# Side-chain swaps in a nanobody against a Photobacterium metal-binding protein

The starting design is a 113-residue nanobody, modelled against a metal-binding protein from Photobacterium. All structures and outcomes here are computational predictions, with no experiment behind them.

Target sequence: MNTFHAHDILNLLIESDTPYTLATLKTEVVDKFGADATFYTCKLKDLSIEQLLQFFVEKNKVTINDDIVTANIANMCHH

Starting nanobody: EVQLVESGGGVVQPGGSLRLSCVASRIDFSGSLLAWYRQTPGNQRDWLATIQSGGGAQYADSVKGRFTVSRDNAKNTVYLQMNSLRPEDTALYYCRDVLFDYWGQGTLVTVSS

Predicted structure:
Amino acid sequence: MNTFHAHDILNLLIESDTPYTLATLKTEVVDKFGADATFYTCKLKDLSIEQLLQFFVEKNKVTINDDIVTANIANMCHH
Amino acid sequence: EVQLVESGGGVVQPGGSLRLSCVASRIDFSGSLLAWYRQTPGNQRDWLATIQSGGGAQYADSVKGRFTVSRDNAKNTVYLQMNSLRPEDTALYYCRDVLFDYWGQGTLVTVSS
């Protein structure tokens, strides 16, 4: 099972020239990381893309309104 | 099985108010991203408001200032307070768990003079 850092998803959102919907983001995640990909943070492991997005929304890293997924760049920008 | 059950719809005169409720079962309600939508016959469902677990809310421009979404995590319930209702607010109103794509059955709101 392939596992990837959560920041890889944030980078997709930040680097994209066009906004993602939930549907287009999930399709891109499958294309880029595989259908069985899981994600991890410093404290959480084995997250699905839905669970990861829930974590990002809870931490104000991402906003989702009317299926449009937006990265909150001000909340990401430090090392 | 996940269930979202809306209630509180009814008939109200223009300028009136209603409060809708959506009770959720078998979800992680405290962490959930919940939203309200509405639908008129022959049209797509229109997004109205989203509320995250901490209470932060966003609104569609069409309802901003008139509608307020809130949540009570102890009761697994999200609310939509609708004020200054207009005939164009007549619709079937739905509650949704956004990330997992669960929908309620809807509750009908009719605004007529």

Residues are numbered sequentially along each chain, not by an antibody scheme.

The nanobody sits across a target helix and a neighbouring strand. In CDR1, the backbone of Gly31 hydrogen-bonds to target Gln54, while Leu33 rests on target Val57 and Ile64. In CDR2, Gln52 engages target Val57 and Asn60, and Gln58 lies against target Asn65. Framework Trp47 covers target Asn65 and Asp66. From CDR3, Arg96 forms a salt bridge with target Asp67, Leu99 meets target Leu53 and Gln54, and Phe100 leans on target Glu50.

Each variant is built from, and compared with, the best design so far, called the incumbent.

## Asparagine in place of Gly31, alanine in place of Ser32

In CDR1, Gly31 bonds to target Gln54 through its backbone, and Ser32 only grazes that residue. With both swapped, predicted binding is improved.

Asn31 lightly touches target Gln54 and Glu58, without the backbone bond, and Ala32 still grazes Gln54. These faint contacts do not explain the gain, and neither swap can be credited alone. Both carry forward in the new incumbent.

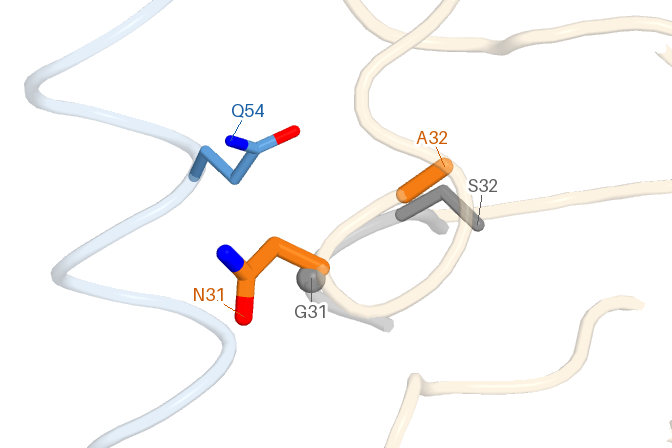
Asn31 and Ala32 replace Gly31 and Ser32 beside target Gln54, with old side chains gray, new ones orange and target residues blue. Only one of the repeated predictions is pictured each time, with dashes for its possible hydrogen bonds; only those that persist from model to model count as bonds in the text.

## Phenylalanine in place of Leu33

Leu33 lies on the hydrophobic target pair Val57 and Ile64. Here the predicted effect is strongly negative.

The variant has no reliable docked position. Phenylalanine is also hydrophobic, so its larger, rigid ring is the likely difficulty. Leucine stays.

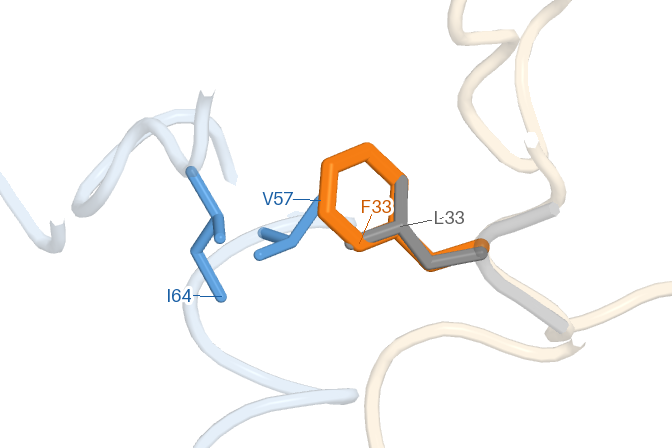
Phenylalanine replaces Leu33 near target Val57 and Ile64.

## Lysine in place of Asn31, phenylalanine in place of Leu33

Asn31 brushes target Gln54 and Glu58, while Leu33 covers target Val57 and Ile64. This combination is expected to reduce affinity sharply.

Lys31 makes a backbone hydrogen bond to Gln54, and Phe33 keeps leucine's partners. However, binder Trp47 and Gln58 lose target Asn65, and binder Gln52 loses its bond to target Asn60. The ring may be displacing the nanobody. Since Phe33 also fares badly alone, the result says little about lysine, and neither swap is kept.

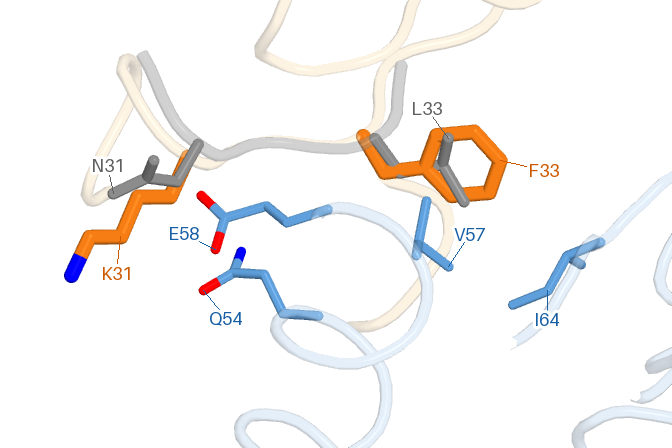
Lysine replaces Asn31 and phenylalanine replaces Leu33, shown with target Gln54, Val57, Glu58 and Ile64.

## Asparagine in place of Gln52

Gln52 in CDR2 rests against target Val57 and hydrogen-bonds to its backbone and to target Asn60. Predicted binding is reduced.

Asn52 scarcely reaches Val57, although binder Leu99 gains contact with target Ile64. The same amide on a chain one carbon shorter probably falls short of its partners. The incumbent keeps glutamine.

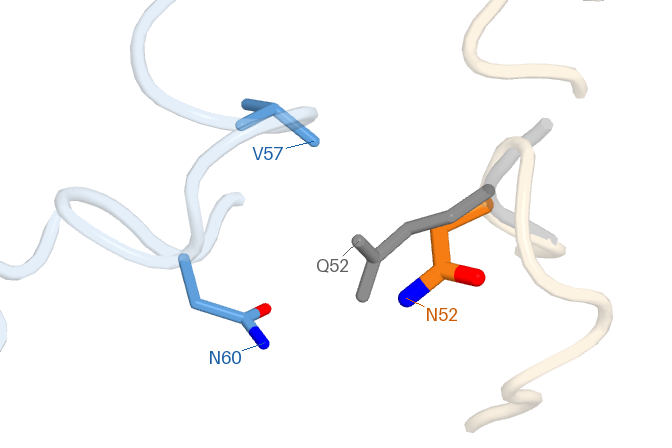
Asparagine replaces Gln52 near target Val57 and Asn60.

## Phenylalanine in place of Leu99

In the incumbent, Leu99 of CDR3 nestles against target Leu22, Leu53 and Gln54, and its backbone hydrogen-bonds to target Lys26. The swap brings a large drop in predicted binding.

No dependable pose emerges. The space between these helical residues may suit a branched aliphatic chain better than a broad ring. Leu99 remains.

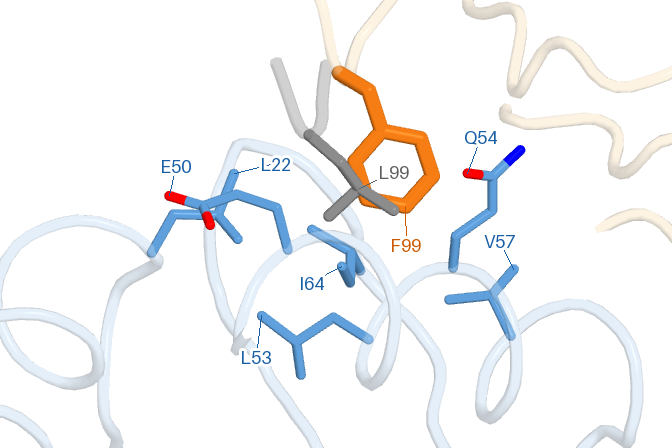
Phenylalanine replaces Leu99 among target Leu22, Glu50, Leu53, Gln54, Val57 and Ile64.

## Tryptophan in place of Leu33, lysine in place of Arg96

Leu33 contacts target Val57 and Ile64, and Arg96 in CDR3 pairs with target Asp67. Together, the swaps have a strongly negative predicted effect.

The complex cannot be placed with confidence. Tryptophan could crowd the site, as phenylalanine seems to, and lysine keeps the charge but lacks arginine's forked hydrogen-bonding tip. Either might contribute, and both are dropped.

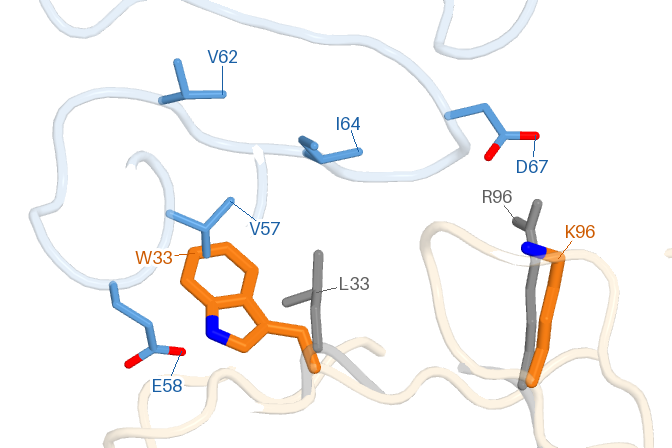
Tryptophan replaces Leu33 and lysine replaces Arg96, overlaid on the earlier design's pose with target Val57, Glu58, Val62, Ile64 and Asp67.

## Proline in place of Ser53, histidine in place of Arg96

Ser53 in CDR2 just skims target Glu58, while Arg96 makes the salt bridge to target Asp67. Predicted binding is greatly reduced.

The variant lacks a convincing pose. Histidine is shorter than arginine and mostly neutral, and proline may distort CDR2, but their effects cannot be separated. The incumbent stands.

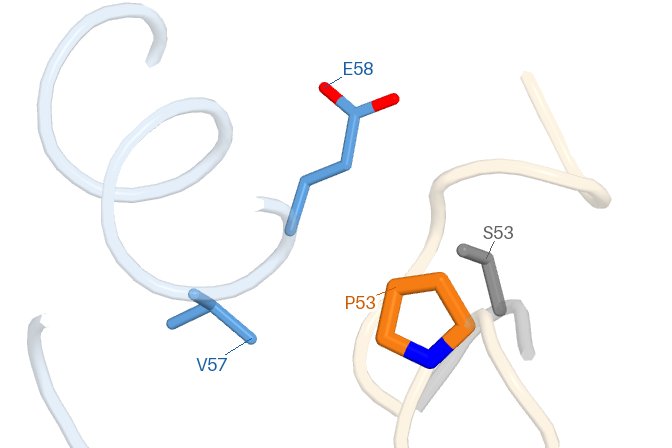
Proline replaces Ser53 near target Val57 and Glu58.

## Arginine in place of Asn31

Asn31 has only glancing contact with target Gln54 and Glu58. This swap is expected to enhance affinity.

Arg31 lies along Gln54, hydrogen-bonds to it and forms a salt bridge with Glu58. A long chain with a positive tip appears to suit this polar, acidic face of the helix, enough to outweigh the loss of binder Gln52's bond to the target Val57 backbone. The variant becomes the incumbent.

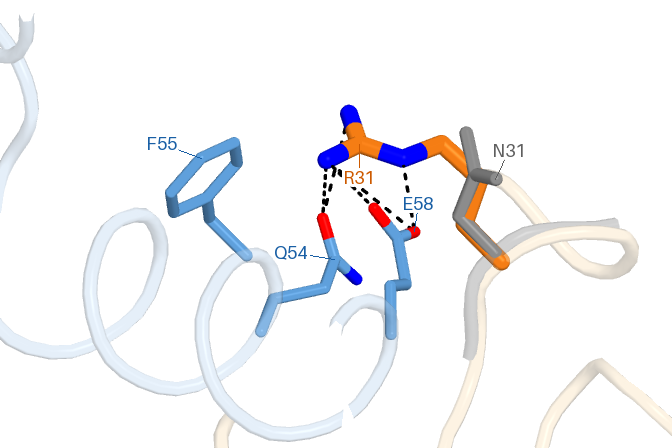
Arginine replaces Asn31 beside target Gln54, Phe55 and Glu58.

## Asparagine in place of Gln58, arginine in place of Phe100

Gln58 in CDR2 sits against target Asn65, and Phe100 in CDR3 against target Glu50. For this pair, the predicted effect is strongly negative.

Asn58 keeps its partner, but Arg100 finds no stable contact despite the nearby glutamate. Binder Arg31 and Leu99 also lose their hydrogen bonds to target Gln54 and Lys26, respectively. Removing the ring may loosen the interface, though that swap is not tested alone. Neither is retained.

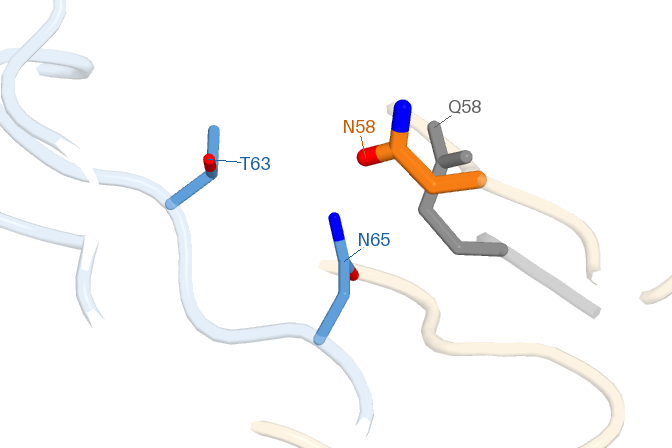
Asparagine replaces Gln58 near target Thr63 and Asn65.

## Isoleucine in place of Val98

Val98 in CDR3 makes slight contact with target Leu22 and Ile64. Predicted binding falls steeply.

Ile98 grazes the same residues and also target Asp67, which hardly explains so large a loss. The extra carbon may disturb the loop's fit. Valine stays.

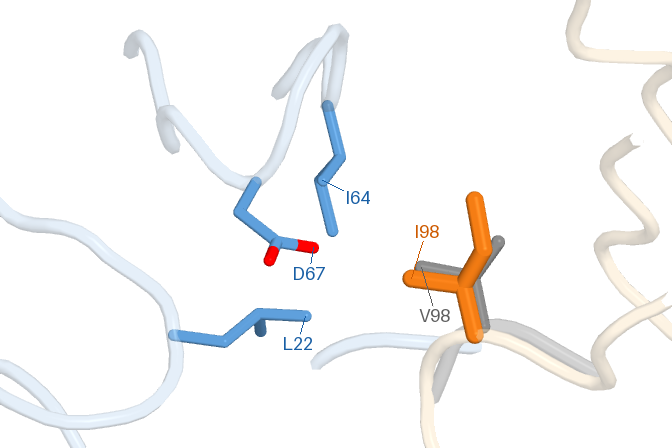
Isoleucine replaces Val98 near target Leu22, Ile64 and Asp67.

## Glutamate in place of Gln52, valine in place of Phe100

Gln52 now simply rests on target Val57, and Phe100 on target Glu50. These swaps are expected to reduce affinity substantially.

No trustworthy pose is found. Glutamate brings negative charge to an already acidic site, while valine offers less packing surface than a ring. The cause could be either or both, and the variant is set aside.

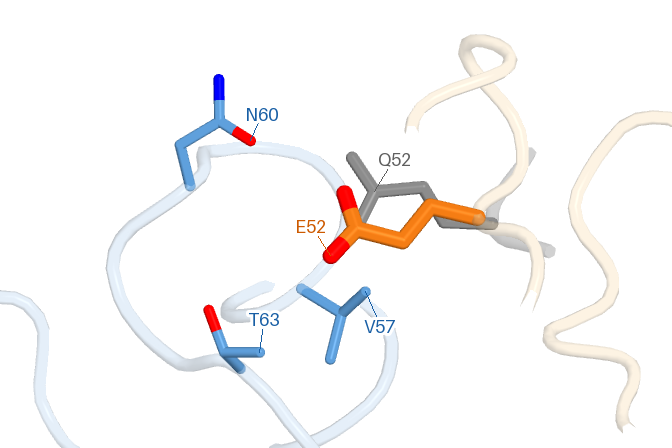
Glutamate replaces Gln52 near target Val57, Asn60 and Thr63.

## Threonine in place of Gln58

The binder's Gln58 lies against Asn65 on the target strand. Predicted binding is essentially unchanged.

Thr58 hydrogen-bonds to Asn65, apparently an even trade for glutamine's packing. With no clear gain, the incumbent keeps Gln58.

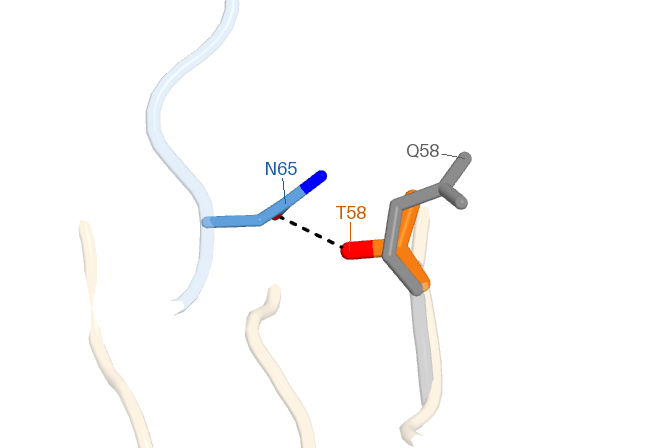
Threonine replaces Gln58 beside target Asn65.

## Serine in place of Leu33, tryptophan in place of Phe100

Leu33 spans target Val57 and Ile64, and Phe100 leans on target Glu50. The variant shows a large reduction in predicted binding.

Trp100 preserves the Glu50 contact, whereas Ser33 only brushes Val57 and loses Ile64. Lost hydrophobic packing is a plausible cause, although tryptophan may share the blame. Both swaps are discarded.

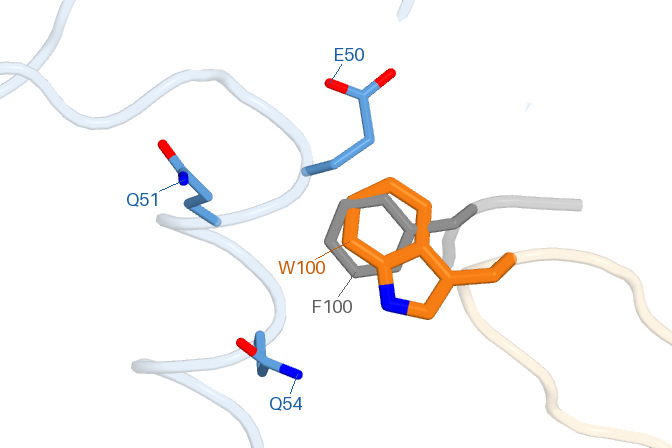
Tryptophan replaces Phe100 near target Glu50, Gln51 and Gln54.

## Methionine in place of Arg31

Arg31 packs against and hydrogen-bonds to target Gln54, and pairs with target Glu58. The predicted effect is negative.

Met31 lies against both residues and bonds to Gln54 through its backbone, but cannot form a salt bridge. This suggests that arginine's charged tip contributes something that length alone does not. Arg31 is retained.

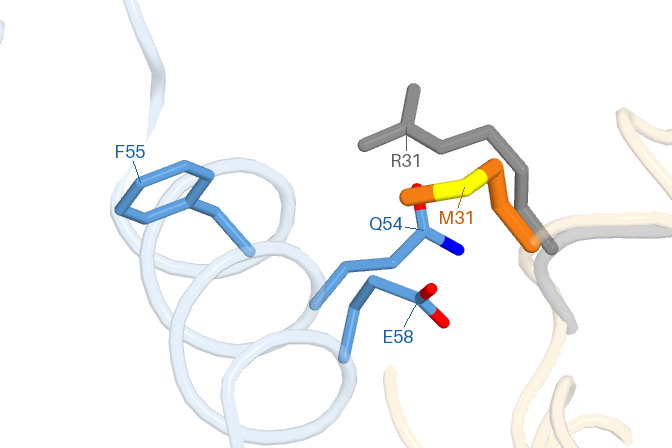
Methionine replaces Arg31 beside target Gln54, Phe55 and Glu58.

## Serine in place of Val98

Val98 lightly touches target Leu22 and Ile64. With serine here, predicted binding is much reduced.

Ser98 grazes only Leu22, and binder Leu33 loses its packing on target Val57. Since the larger isoleucine also fares poorly, valine's particular size and shape may help seat the surrounding loops. The incumbent holds.

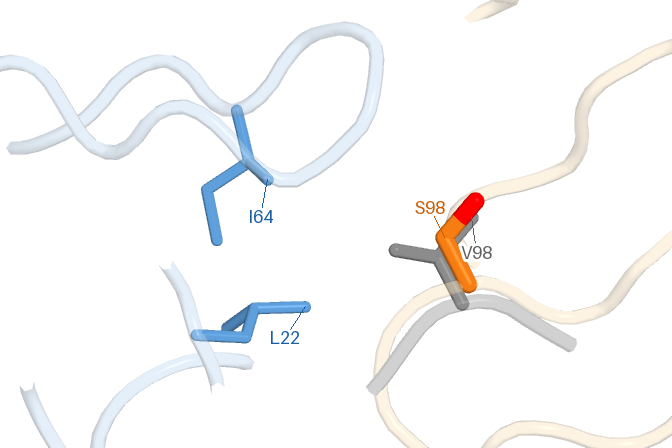
Serine replaces Val98 near target Leu22 and Ile64.

## Glutamate in place of Leu33, serine in place of Thr50

Leu33 rests on target Val57 and Ile64, while Thr50 in CDR2 skims target Ile64 and Asn65. The pair is expected to reduce affinity markedly.

Glu33 hardly touches Val57 and Ser50 has no lasting contact, though binder Leu99 picks up Ile64. A charge facing hydrophobic residues is probably costly, but serine's share is unknown. Neither swap carries forward.

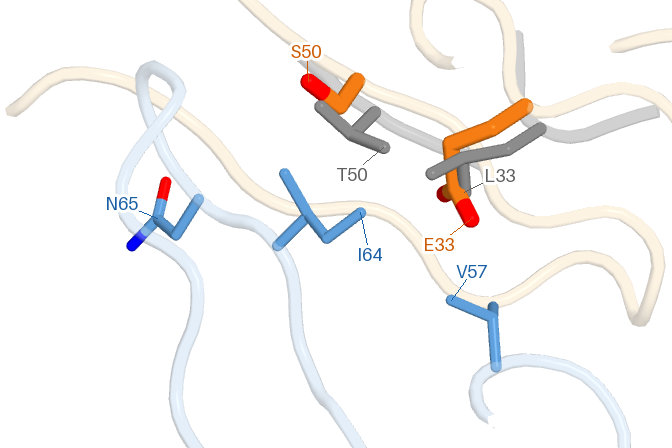
Glutamate replaces Leu33 and serine replaces Thr50, shown with target Val57, Ile64 and Asn65.

## The best design and what the target wants

The best design has arginine in place of Gly31 and alanine in place of Ser32. Its predicted binding is greatly improved over the start, with moderate confidence in the modelled interface.

Final nanobody: EVQLVESGGGVVQPGGSLRLSCVASRIDFSRALLAWYRQTPGNQRDWLATIQSGGGAQYADSVKGRFTVSRDNAKNTVYLQMNSLRPEDTALYYCRDVLFDYWGQGTLVTVSS

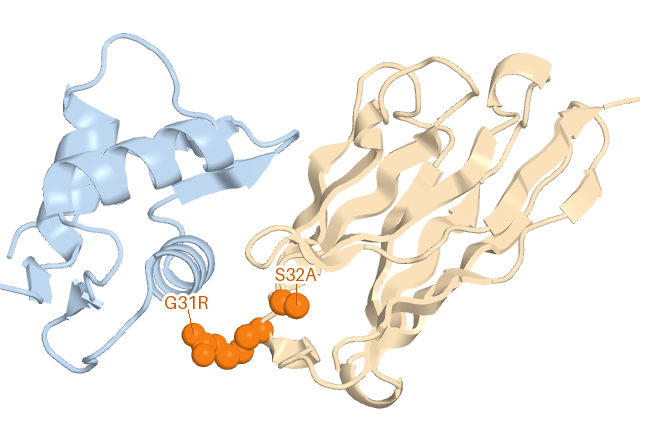
The whole final complex shows the target in pale blue, the binder in pale orange and the side chains that differ from the start as orange spheres.

The predictions favor a close-fitting aliphatic centre: binder Leu33 on target Val57 and Ile64, Leu99 on target Leu53 and Gln54, and Val98 alongside. Around it, they favor long polar side chains, with arginine at binder position 31 reaching target Gln54 and Glu58, and glutamine at 52 reaching target Val57. Binder position 58 accepts glutamine or threonine against target Asn65.

The favored design also keeps Arg96 on target Asp67, Phe100 on target Glu50, and Trp47 on target Asn65 and Asp66. The evidence for these is weaker, since the first two change only alongside other swaps and Trp47 is never varied.

The predictions argue against phenylalanine at binder positions 33 and 99, shortening Gln52, removing the charge at 31 and resizing Val98. Polar or charged residues at 33 also look unfavorable, though they appear only in paired swaps.